The target is Translation machinery-associated 16 from Hypocreales, possibly a single domain of it.

Target sequence: MPSTLQKTRKHISKKRNGEAGVRDQRLEKLAAARSKREQPIVDRVNFFQQNLREQGTEPLEVPAIQALIHTYVHQYDEEYEAAKKTRRAGRPASTKEDLLKIKIAALEEEYSKGFLLPDITSAESVKQLDAWEGSWAYLTTIPWIKVTSAGNVRKSELPSKALN

Starting minibinder sequence: QSSSSSEEEERAIRKLRIIIFLMRLIIRQMRRSGGDNPAVFEEAMNILRGLIRYAERIIEKYNQ

Predicted structure:
């Protein structure tokens, strides 16, 4: 629910003038930076939760998990190729094209080394993911795994730093 | 007792439907990319082969 953060930022900035206004601006920047770190992880968990629900909320075997990860990792490929095709030969890439290329490369590197996702390999972990209400705060209470493109699965935990 | 056999059949069918859904996802994404990246295409093919082997295991277990 993005309205809660927006309301907090507006409320803080409207209460104070002068030096208090400078502190309010700093708090707004810190809140924006936190949201920017957290939202990509929240979006990723939403993707897996939604797909799990569409499939009956049951544990998945590694080939099924790899199919979902591949779909997620390559979600930007079509947009990137379209941006490349509109660029005239010999011209530098657009900002959008460059950002897409970086994002795709980062996701591919993560997948080769261990793609981080909520654990969907057991009935208990699937139940916990299904119960997640969409907020960052509760992501520390669910189990996490990493899965490589080779199919290796290992236990993990929510990272302290933002994902791609 | 016959209900137990029916439950195993229903579970196997549900798993196969999940596999078919996932195969369709992968194929749709391959069609959108048009094969522009050979490495990505081969990764998708490997995933499809893995899903086929998974389906085969379900069928074999059910028939035993």
């Amino acid at each position: 629910m993005p309205s809660t953060l927006q309301k907090t930022r507006k409320h803080i900035s409207k209460k104070r003038n002068g030096e208090a206004g400078v502190r309010d601006q700093r708090l707004e920047k810190l809140a924006a930076a936190r949201s920017k770190r957290e939202q990509p992880i929240v979006d990723r968990v939403n993707f897996f939760q939604q797909n799990l629900r569409e499939q009956g909320t049951e544990p998945l075997e590694v080939p099924a998990i790899q199919a979902l990860i591949h779909t997620y990792v390559h979600q930007y490929d079509e947009e990137y190729e379209a941006a490349k095709k509109t660029r005239r030969a010999g011209r530098p890439a657009s900002t959008k094209e460059d950002l897409l290329k970086i994002k795709i490369a980062a996701l591919e590197e993560e997948y080769s080394k261990g793609f981080l996702l909520p654990d969907i390999t057991s009935a208990e972990s699937v139940k916990q993911l299904d119960a997640w209400e969409g907020s960052w705060a509760y992501l520390t209470t669910i189990p996490w795994i990493k899965v490589t493109s080779a199919g290796n699965v290992r236990k993990s935990e929510l990272p302290s730093k933002a994902l791609n | 007792q016959s209900s137990s056999s029916s439950e195993e059949e229903e579970r196997a069918i549900r798993k196969l439907r999940i596999i078919i859904f996932l195969m369709r996802l992968i194929i749709r994404q391959m069609r959108r990319s048009g094969g522009d990246n050979p490495a990505v295409f081969e990764e998708a093919m490997n995933i499809l082969r893995g899903l086929i082997r998974y389906a085969e295991r379900i069928i074999e277990k059910y028939n035993q």

All structures and binding effects described here are computed predictions, not laboratory measurements.

The first mutant has histidine in place of the binder's Arg32 and alanine in place of its Leu51. The predicted effect on binding is a large reduction. In the starting design, Arg32 lies against the target's Glu78 and Leu51 against its Pro63. The mutant cannot be placed reliably on the target, and either edit could be responsible.

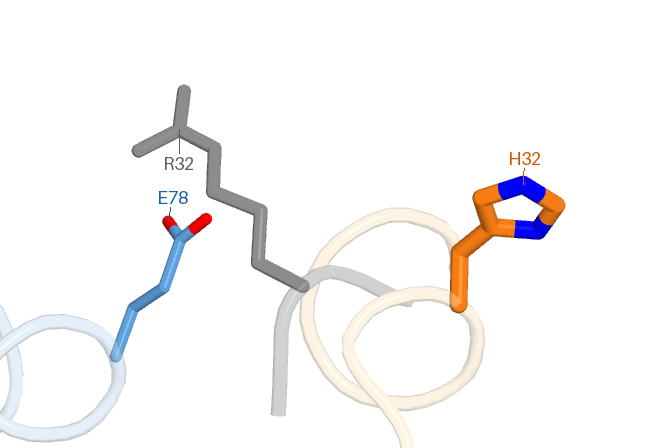
Histidine (orange) in place of Arg32 (gray) near the target's Glu78 (blue), with the mutant overlaid on the earlier pose. The close-ups each come from a single predicted structure, whose polar contacts are dashed; the text goes by what most predictions agree on, which may be fewer bonds.

With alanine in place of Ile18 and glutamine in place of Glu43, predicted binding gets better. Ala18, in the first helix, keeps isoleucine's contact with the target's Gln55 and adds a backbone hydrogen bond. Gln43, in the second, gives up glutamate's hydrogen bond to the target's His70, which now bonds to the binder's Gln29. The binder's Arg32 also gains a salt bridge to the target's Glu78. Neither edit can be credited alone, but both carry forward in the incumbent, the best design so far.

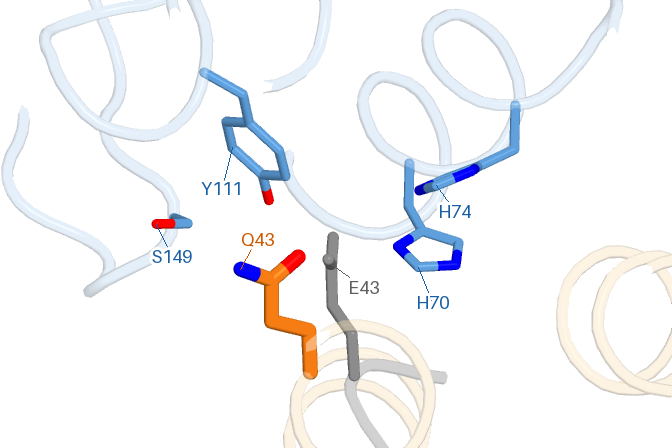
Glutamine in place of Glu43, with the target's His70, His74, Tyr111 and Ser149.

A mutant with arginine in place of Phe21 is expected to bind about as strongly as the incumbent. Phenylalanine rests against the target's Glu54, whereas arginine also forms a salt bridge with it and a hydrogen bond to the target's Asn51. Exposed polar bonds compete with water, which may explain why they add so little. Phe21 stays.

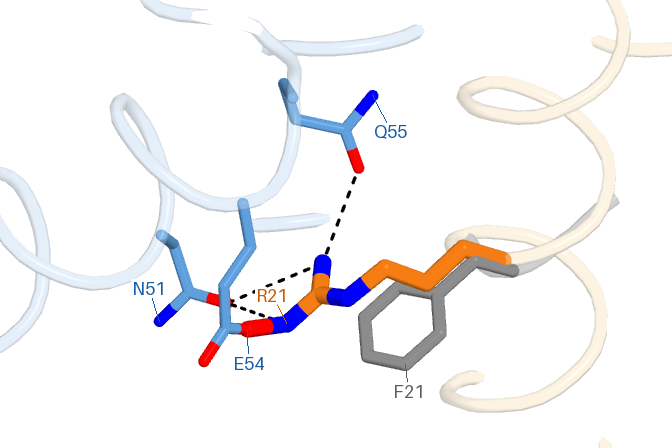
Arginine in place of Phe21, with the target's Asn51, Glu54 and Gln55.

The predicted effect of histidine in place of Val40 is a reduction in binding. Histidine keeps valine's contact with the target's His74 and adds a hydrogen bond to its Glu108, but the binder's Ala18 and Gln29 lose their bonds to the target's Gln55 and Asp77. The larger ring may shift how the binder sits, and valine is retained.

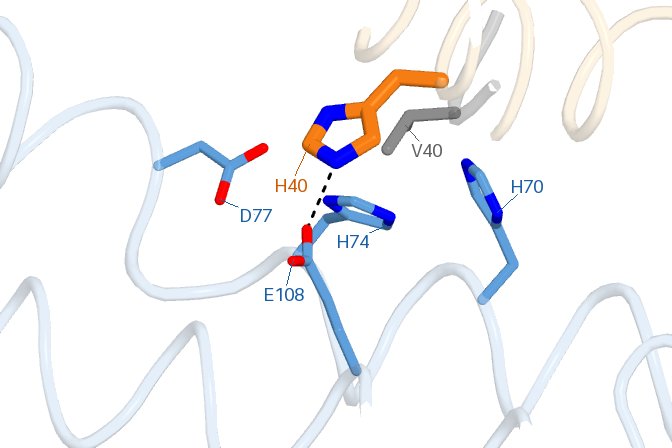
Histidine in place of Val40, with the target's His70, His74, Asp77 and Glu108.

When it comes to tyrosine in place of Asn37, predicted binding gets much worse. This loop asparagine has no lasting contact with the target, yet the mutant has no dependable bound arrangement. The contacts offer no explanation, though asparagine often shapes the turn between helices.

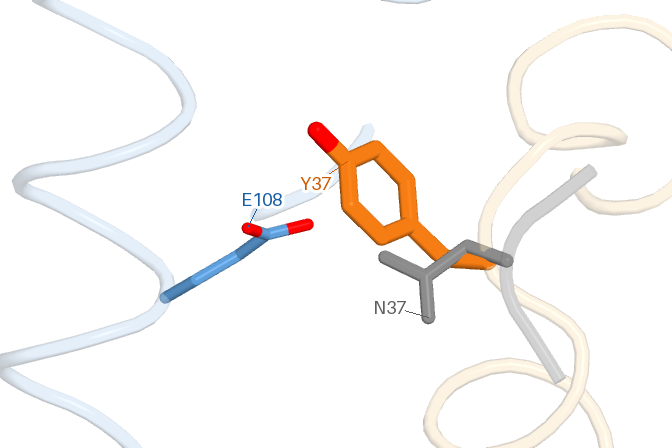
Tyrosine in place of Asn37 near the target's Glu108, overlaid on the earlier pose.

A mutant with phenylalanine in place of Ile26 is predicted to bind far more weakly than the incumbent. Both side chains meet the target's Ala67 and His70, but the binder's Gln29 now loses its hydrogen bond to His70 and its contact with the target's His74. The ring is probably too bulky for this site.

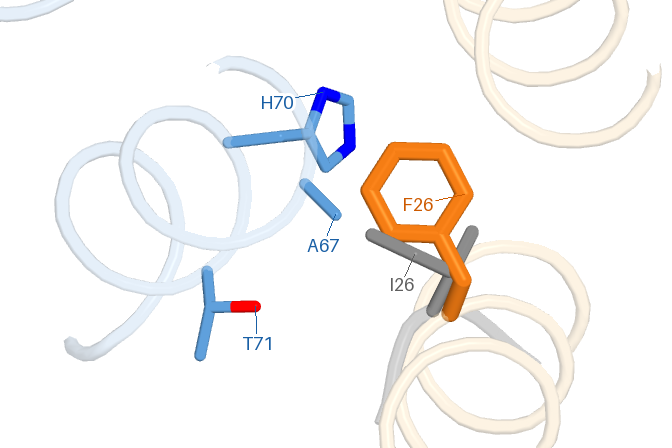
Phenylalanine in place of Ile26, with the target's Ala67, His70 and Thr71.

The computed effect of arginine in place of Ala39 and alanine in place of Gly50 is neutral. Arg39 reaches the target's Glu108 for a new salt bridge, and Ala50 presses on its Pro63, which glycine only grazes. These gains may be offset as the binder's Gln29 exchanges hydrogen-bonding partners. Neither edit is kept.

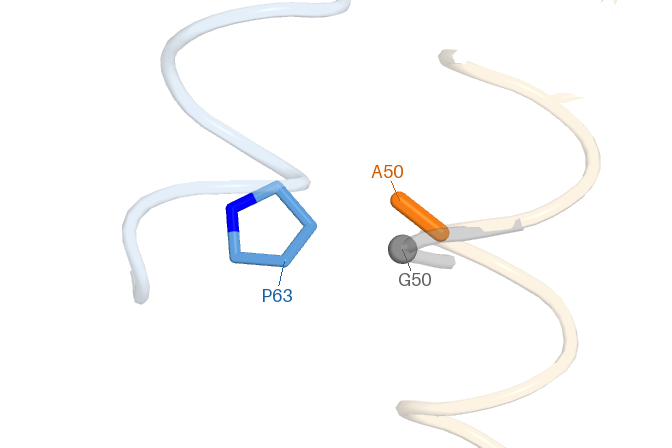
Alanine in place of Gly50, with the target's Pro63.

With arginine in place of Asn37 and glutamate in place of Gln43, predicted binding gets much worse. Gln43 only brushes the target in the incumbent, and no trustworthy complex emerges for the mutant. The edits are not separated here, although the earlier result with tyrosine casts suspicion on replacing Asn37.

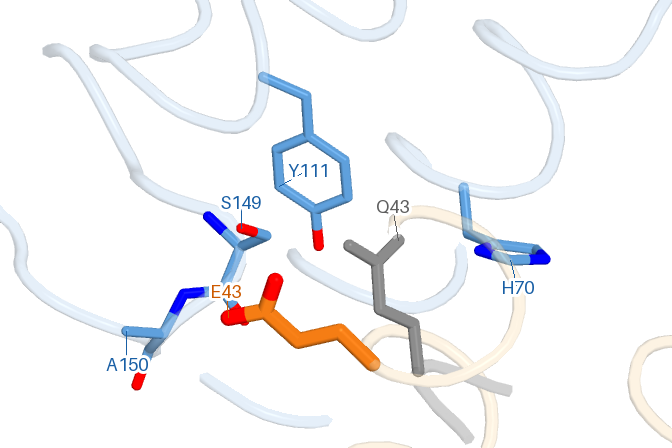
Glutamate in place of Gln43 near the target's His70, Tyr111 and Ser149, overlaid on the earlier pose.

A mutant with isoleucine in place of Arg11 is expected to bind more weakly than the incumbent. Arginine skims the target's Glu58, while isoleucine makes no stable contact, and the binder's Ala18 and Gln29 lose hydrogen bonds. Positive charge near this glutamate may help even without close contact, so Arg11 remains.

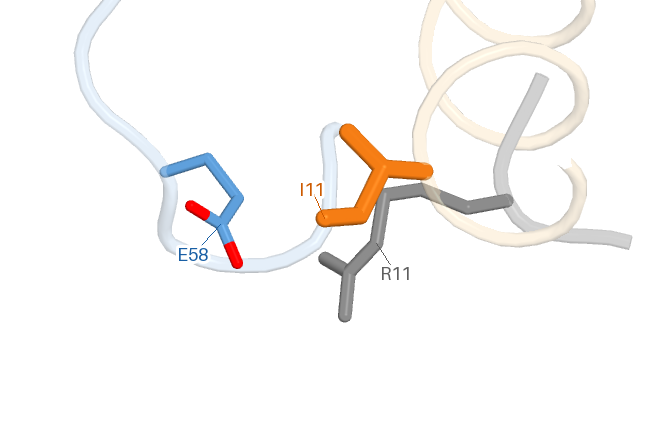
Isoleucine in place of Arg11, with the target's Glu58.

The predicted effect of histidine in place of Arg32, now alone, is neutral. Histidine still lies against the target's Glu78, and the lost salt bridge seems dispensable. This points to the removal of Leu51 as the trouble in the first mutant, although the background differs. Arginine stays.

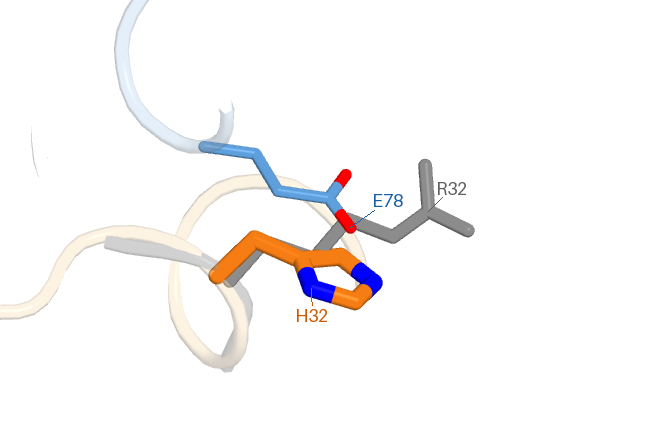
Histidine in place of Arg32, with the target's Glu78.

As for lysine in place of Arg57, predicted binding stays about where it was. Arginine forms a salt bridge with the target's Glu61, which the shorter lysine does not maintain. This bridge also appears to contribute little, and the incumbent stands.

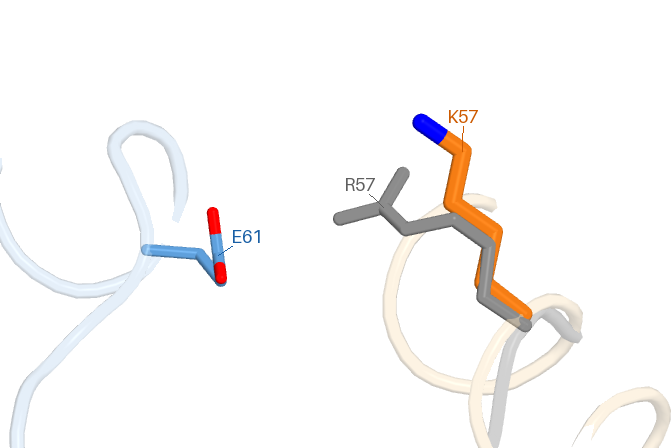
Lysine in place of Arg57, with the target's Glu61.

A mutant with alanine in place of Leu22 is predicted to bind more strongly than the incumbent. Leucine touches the target's Gln55, Ala64, Ala67 and Leu68, whereas alanine reaches only Ala64. Along the same helix, the binder's Ala18 shifts from the target's Gln55 to Glu58, Arg14 forms a salt bridge with that glutamate, and Phe21 meets the target's Asn51. The smaller side chain plausibly lets the helix settle more comfortably. This mutant becomes the incumbent.

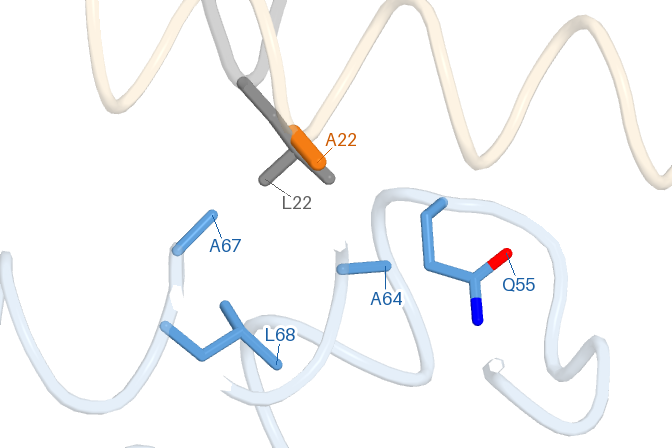
Alanine in place of Leu22, with the target's Gln55, Ala64, Ala67 and Leu68.

The predicted effect of tyrosine in place of Gln29 and phenylalanine in place of Ser33 is a large reduction in binding. Tyr29 trades a hydrogen bond to the target's His70 for one to its Asp77. Phe33 lies against the target's Asp77, Glu78 and Glu81, where serine makes no regular contact. Covering carboxylates with a nonpolar ring may be costly, but both edits remain suspects.

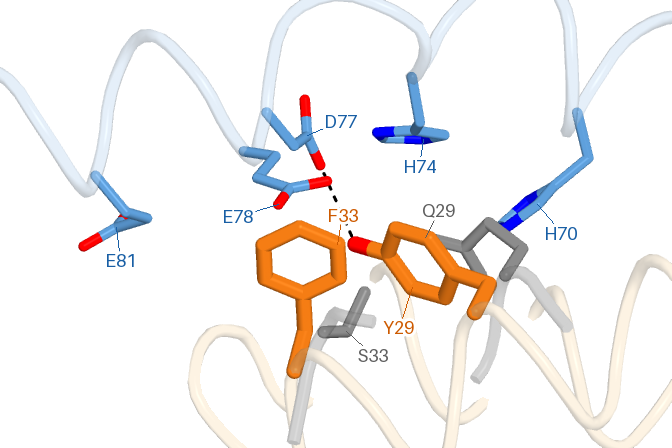
Tyrosine in place of Gln29 and phenylalanine in place of Ser33, with the target's His70, His74, Asp77, Glu78 and Glu81.

With alanine in place of Val40, predicted binding is essentially unchanged. Alanine still touches the target's His74. Given the earlier result with histidine, this position seems to tolerate shrinking better than enlargement. Valine is kept.

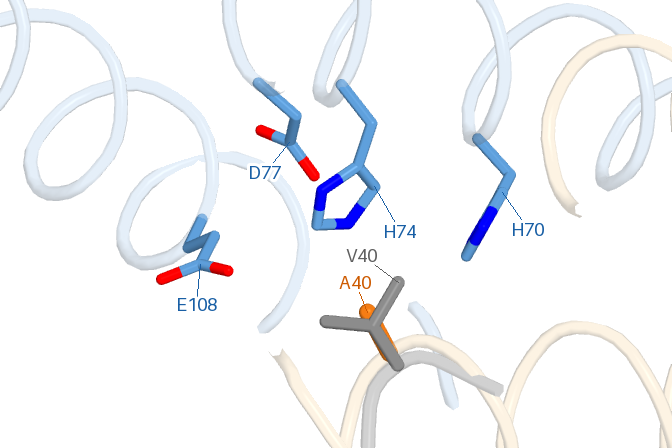
Alanine in place of Val40, with the target's His70, His74, Asp77 and Glu108.

A mutant with only tyrosine in place of Gln29 is expected to bind about as strongly as the incumbent. Tyrosine preserves contact with the target's His70 and His74 and again moves the hydrogen bond to its Asp77. The earlier large loss therefore seems to require Phe33, alone or together with tyrosine. Gln29 stays.

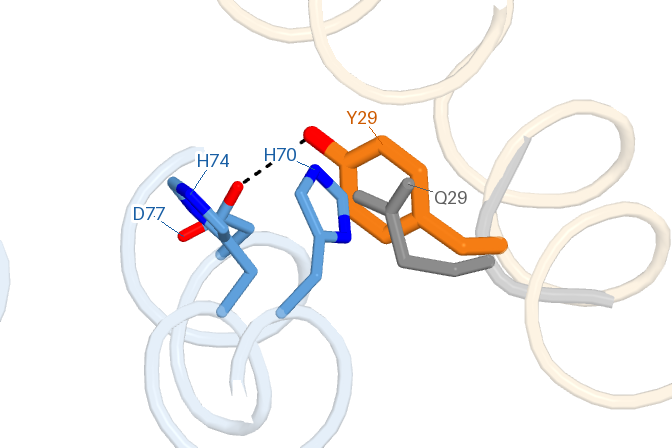
Tyrosine in place of Gln29, with the target's His70, His74 and Asp77.

The computed effect of leucine in place of Asp36 is neutral. This loop aspartate sits near the like-charged Glu81 of the target, and leucine replaces that pairing with simple contact. Any repulsion is probably mild, and the edit is not adopted.

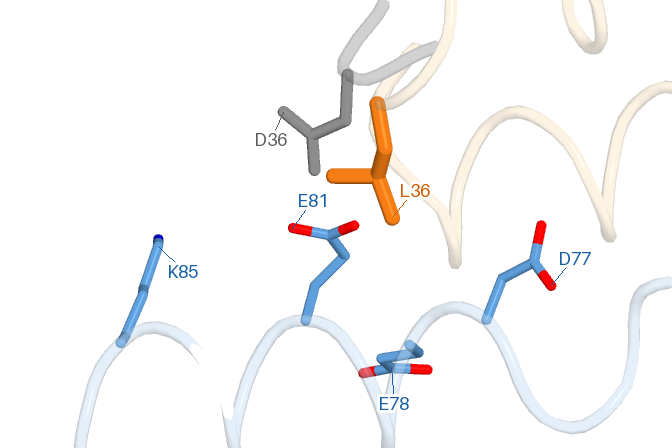
Leucine in place of Asp36, with the target's Asp77, Glu78, Glu81 and Lys85.

When tyrosine in place of Gln29 is combined with alanine in place of Gly50, predicted binding stays about level. Tyr29 again bonds to the target's Asp77, and Ala50 fills out the contact with its Pro63. Both fit without evident benefit, so the incumbent is unchanged.

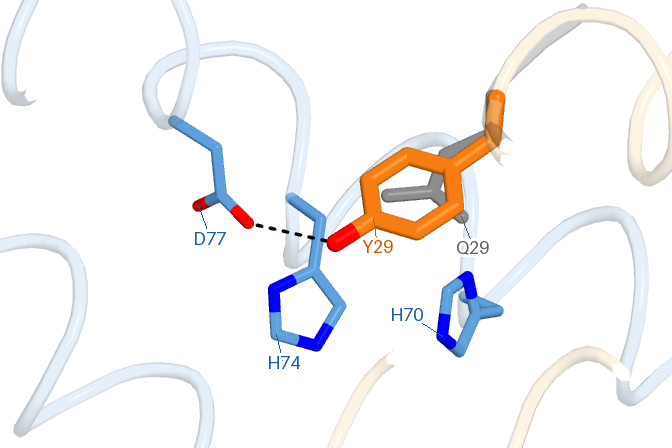
Tyrosine in place of Gln29, with the target's His70, His74 and Asp77.

A mutant with valine in place of Ile26 and serine in place of Asp36 is predicted to bind about as strongly as the incumbent. Valine keeps the target's Ala67 but no longer reaches its His70, while serine removes the like charge beside its Glu81. Both edits may be harmless, or they may cancel. Neither is carried forward.

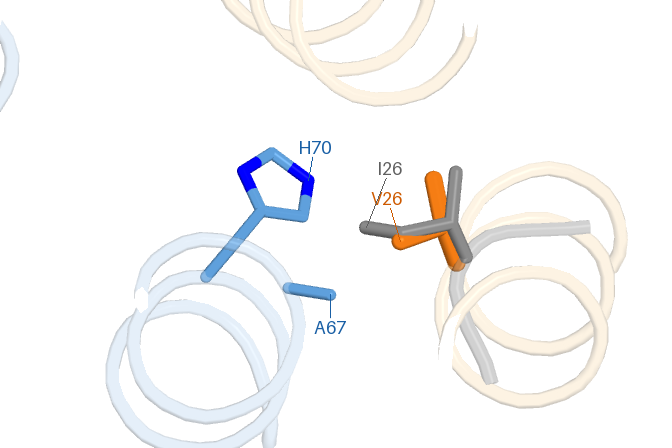
Valine in place of Ile26, with the target's Ala67 and His70.

The predicted effect of glutamate in place of Gln43, by itself, is neutral. In the incumbent, glutamine hydrogen-bonds to the target's His70, and glutamate keeps the contact without the bond. This suggests that Ala18 supplied the early gain and that Arg37 caused the large loss seen when it accompanied Glu43, though both inferences cross backgrounds.

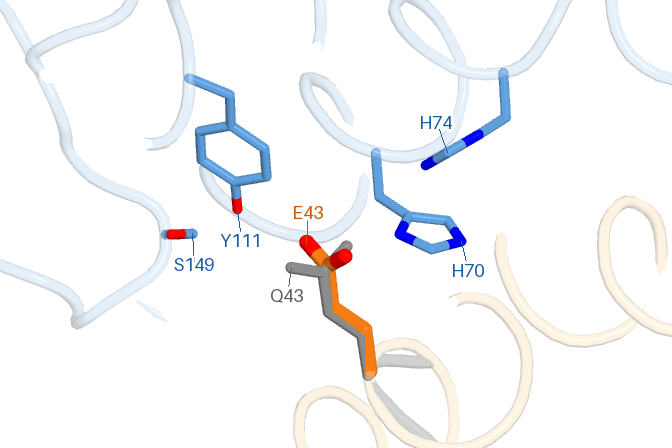
Glutamate in place of Gln43, with the target's His70, His74, Tyr111 and Ser149.

The best design overall has alanine in place of both Ile18 and Leu22, and glutamine in place of Glu43. Its interface is modelled with confidence, and it is predicted to bind better than the starting design.

Final sequence: QSSSSSEEEERAIRKLRAIIFAMRLIIRQMRRSGGDNPAVFEQAMNILRGLIRYAERIIEKYNQ

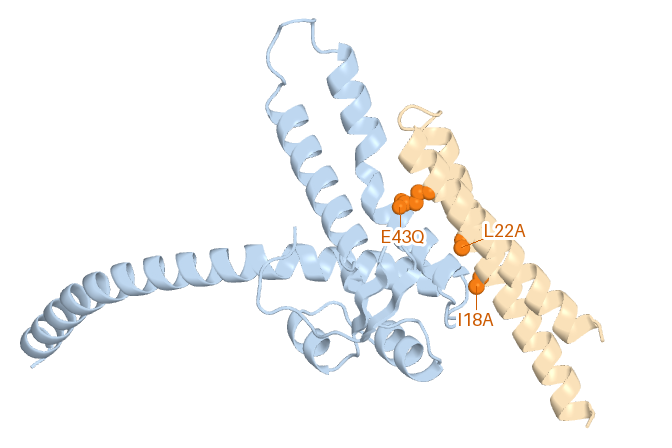
The final complex, with the target pale blue, the binder pale orange and the changed side chains as orange spheres.

Against this target, the predictions favor a close fit between helices over added bulk. They prefer alanine at binder position 22, facing the target's Ala64, and probably at 18, beside its Glu58. Around these, the binder's Leu25, Ile26, Ile47 and Leu51 form a nonpolar surface over the target's stretch from Pro63 to His70, although Leu25 and Ile47 are never varied. Position 26 suits a modest branched side chain, and Leu51 seems worth preserving. Beside the target's His70 and His74, position 29 accepts glutamine or tyrosine, position 40 valine or alanine, and position 43 glutamine or glutamate. Arginines at 11 and 14 complement the target's Glu58, whereas salt bridges from positions 21, 32, 39 and 57 bring no clear predicted benefit. The predictions argue against phenylalanine at 26 and probably at 33, histidine at 40, isoleucine at 11, and replacing the loop residue Asn37.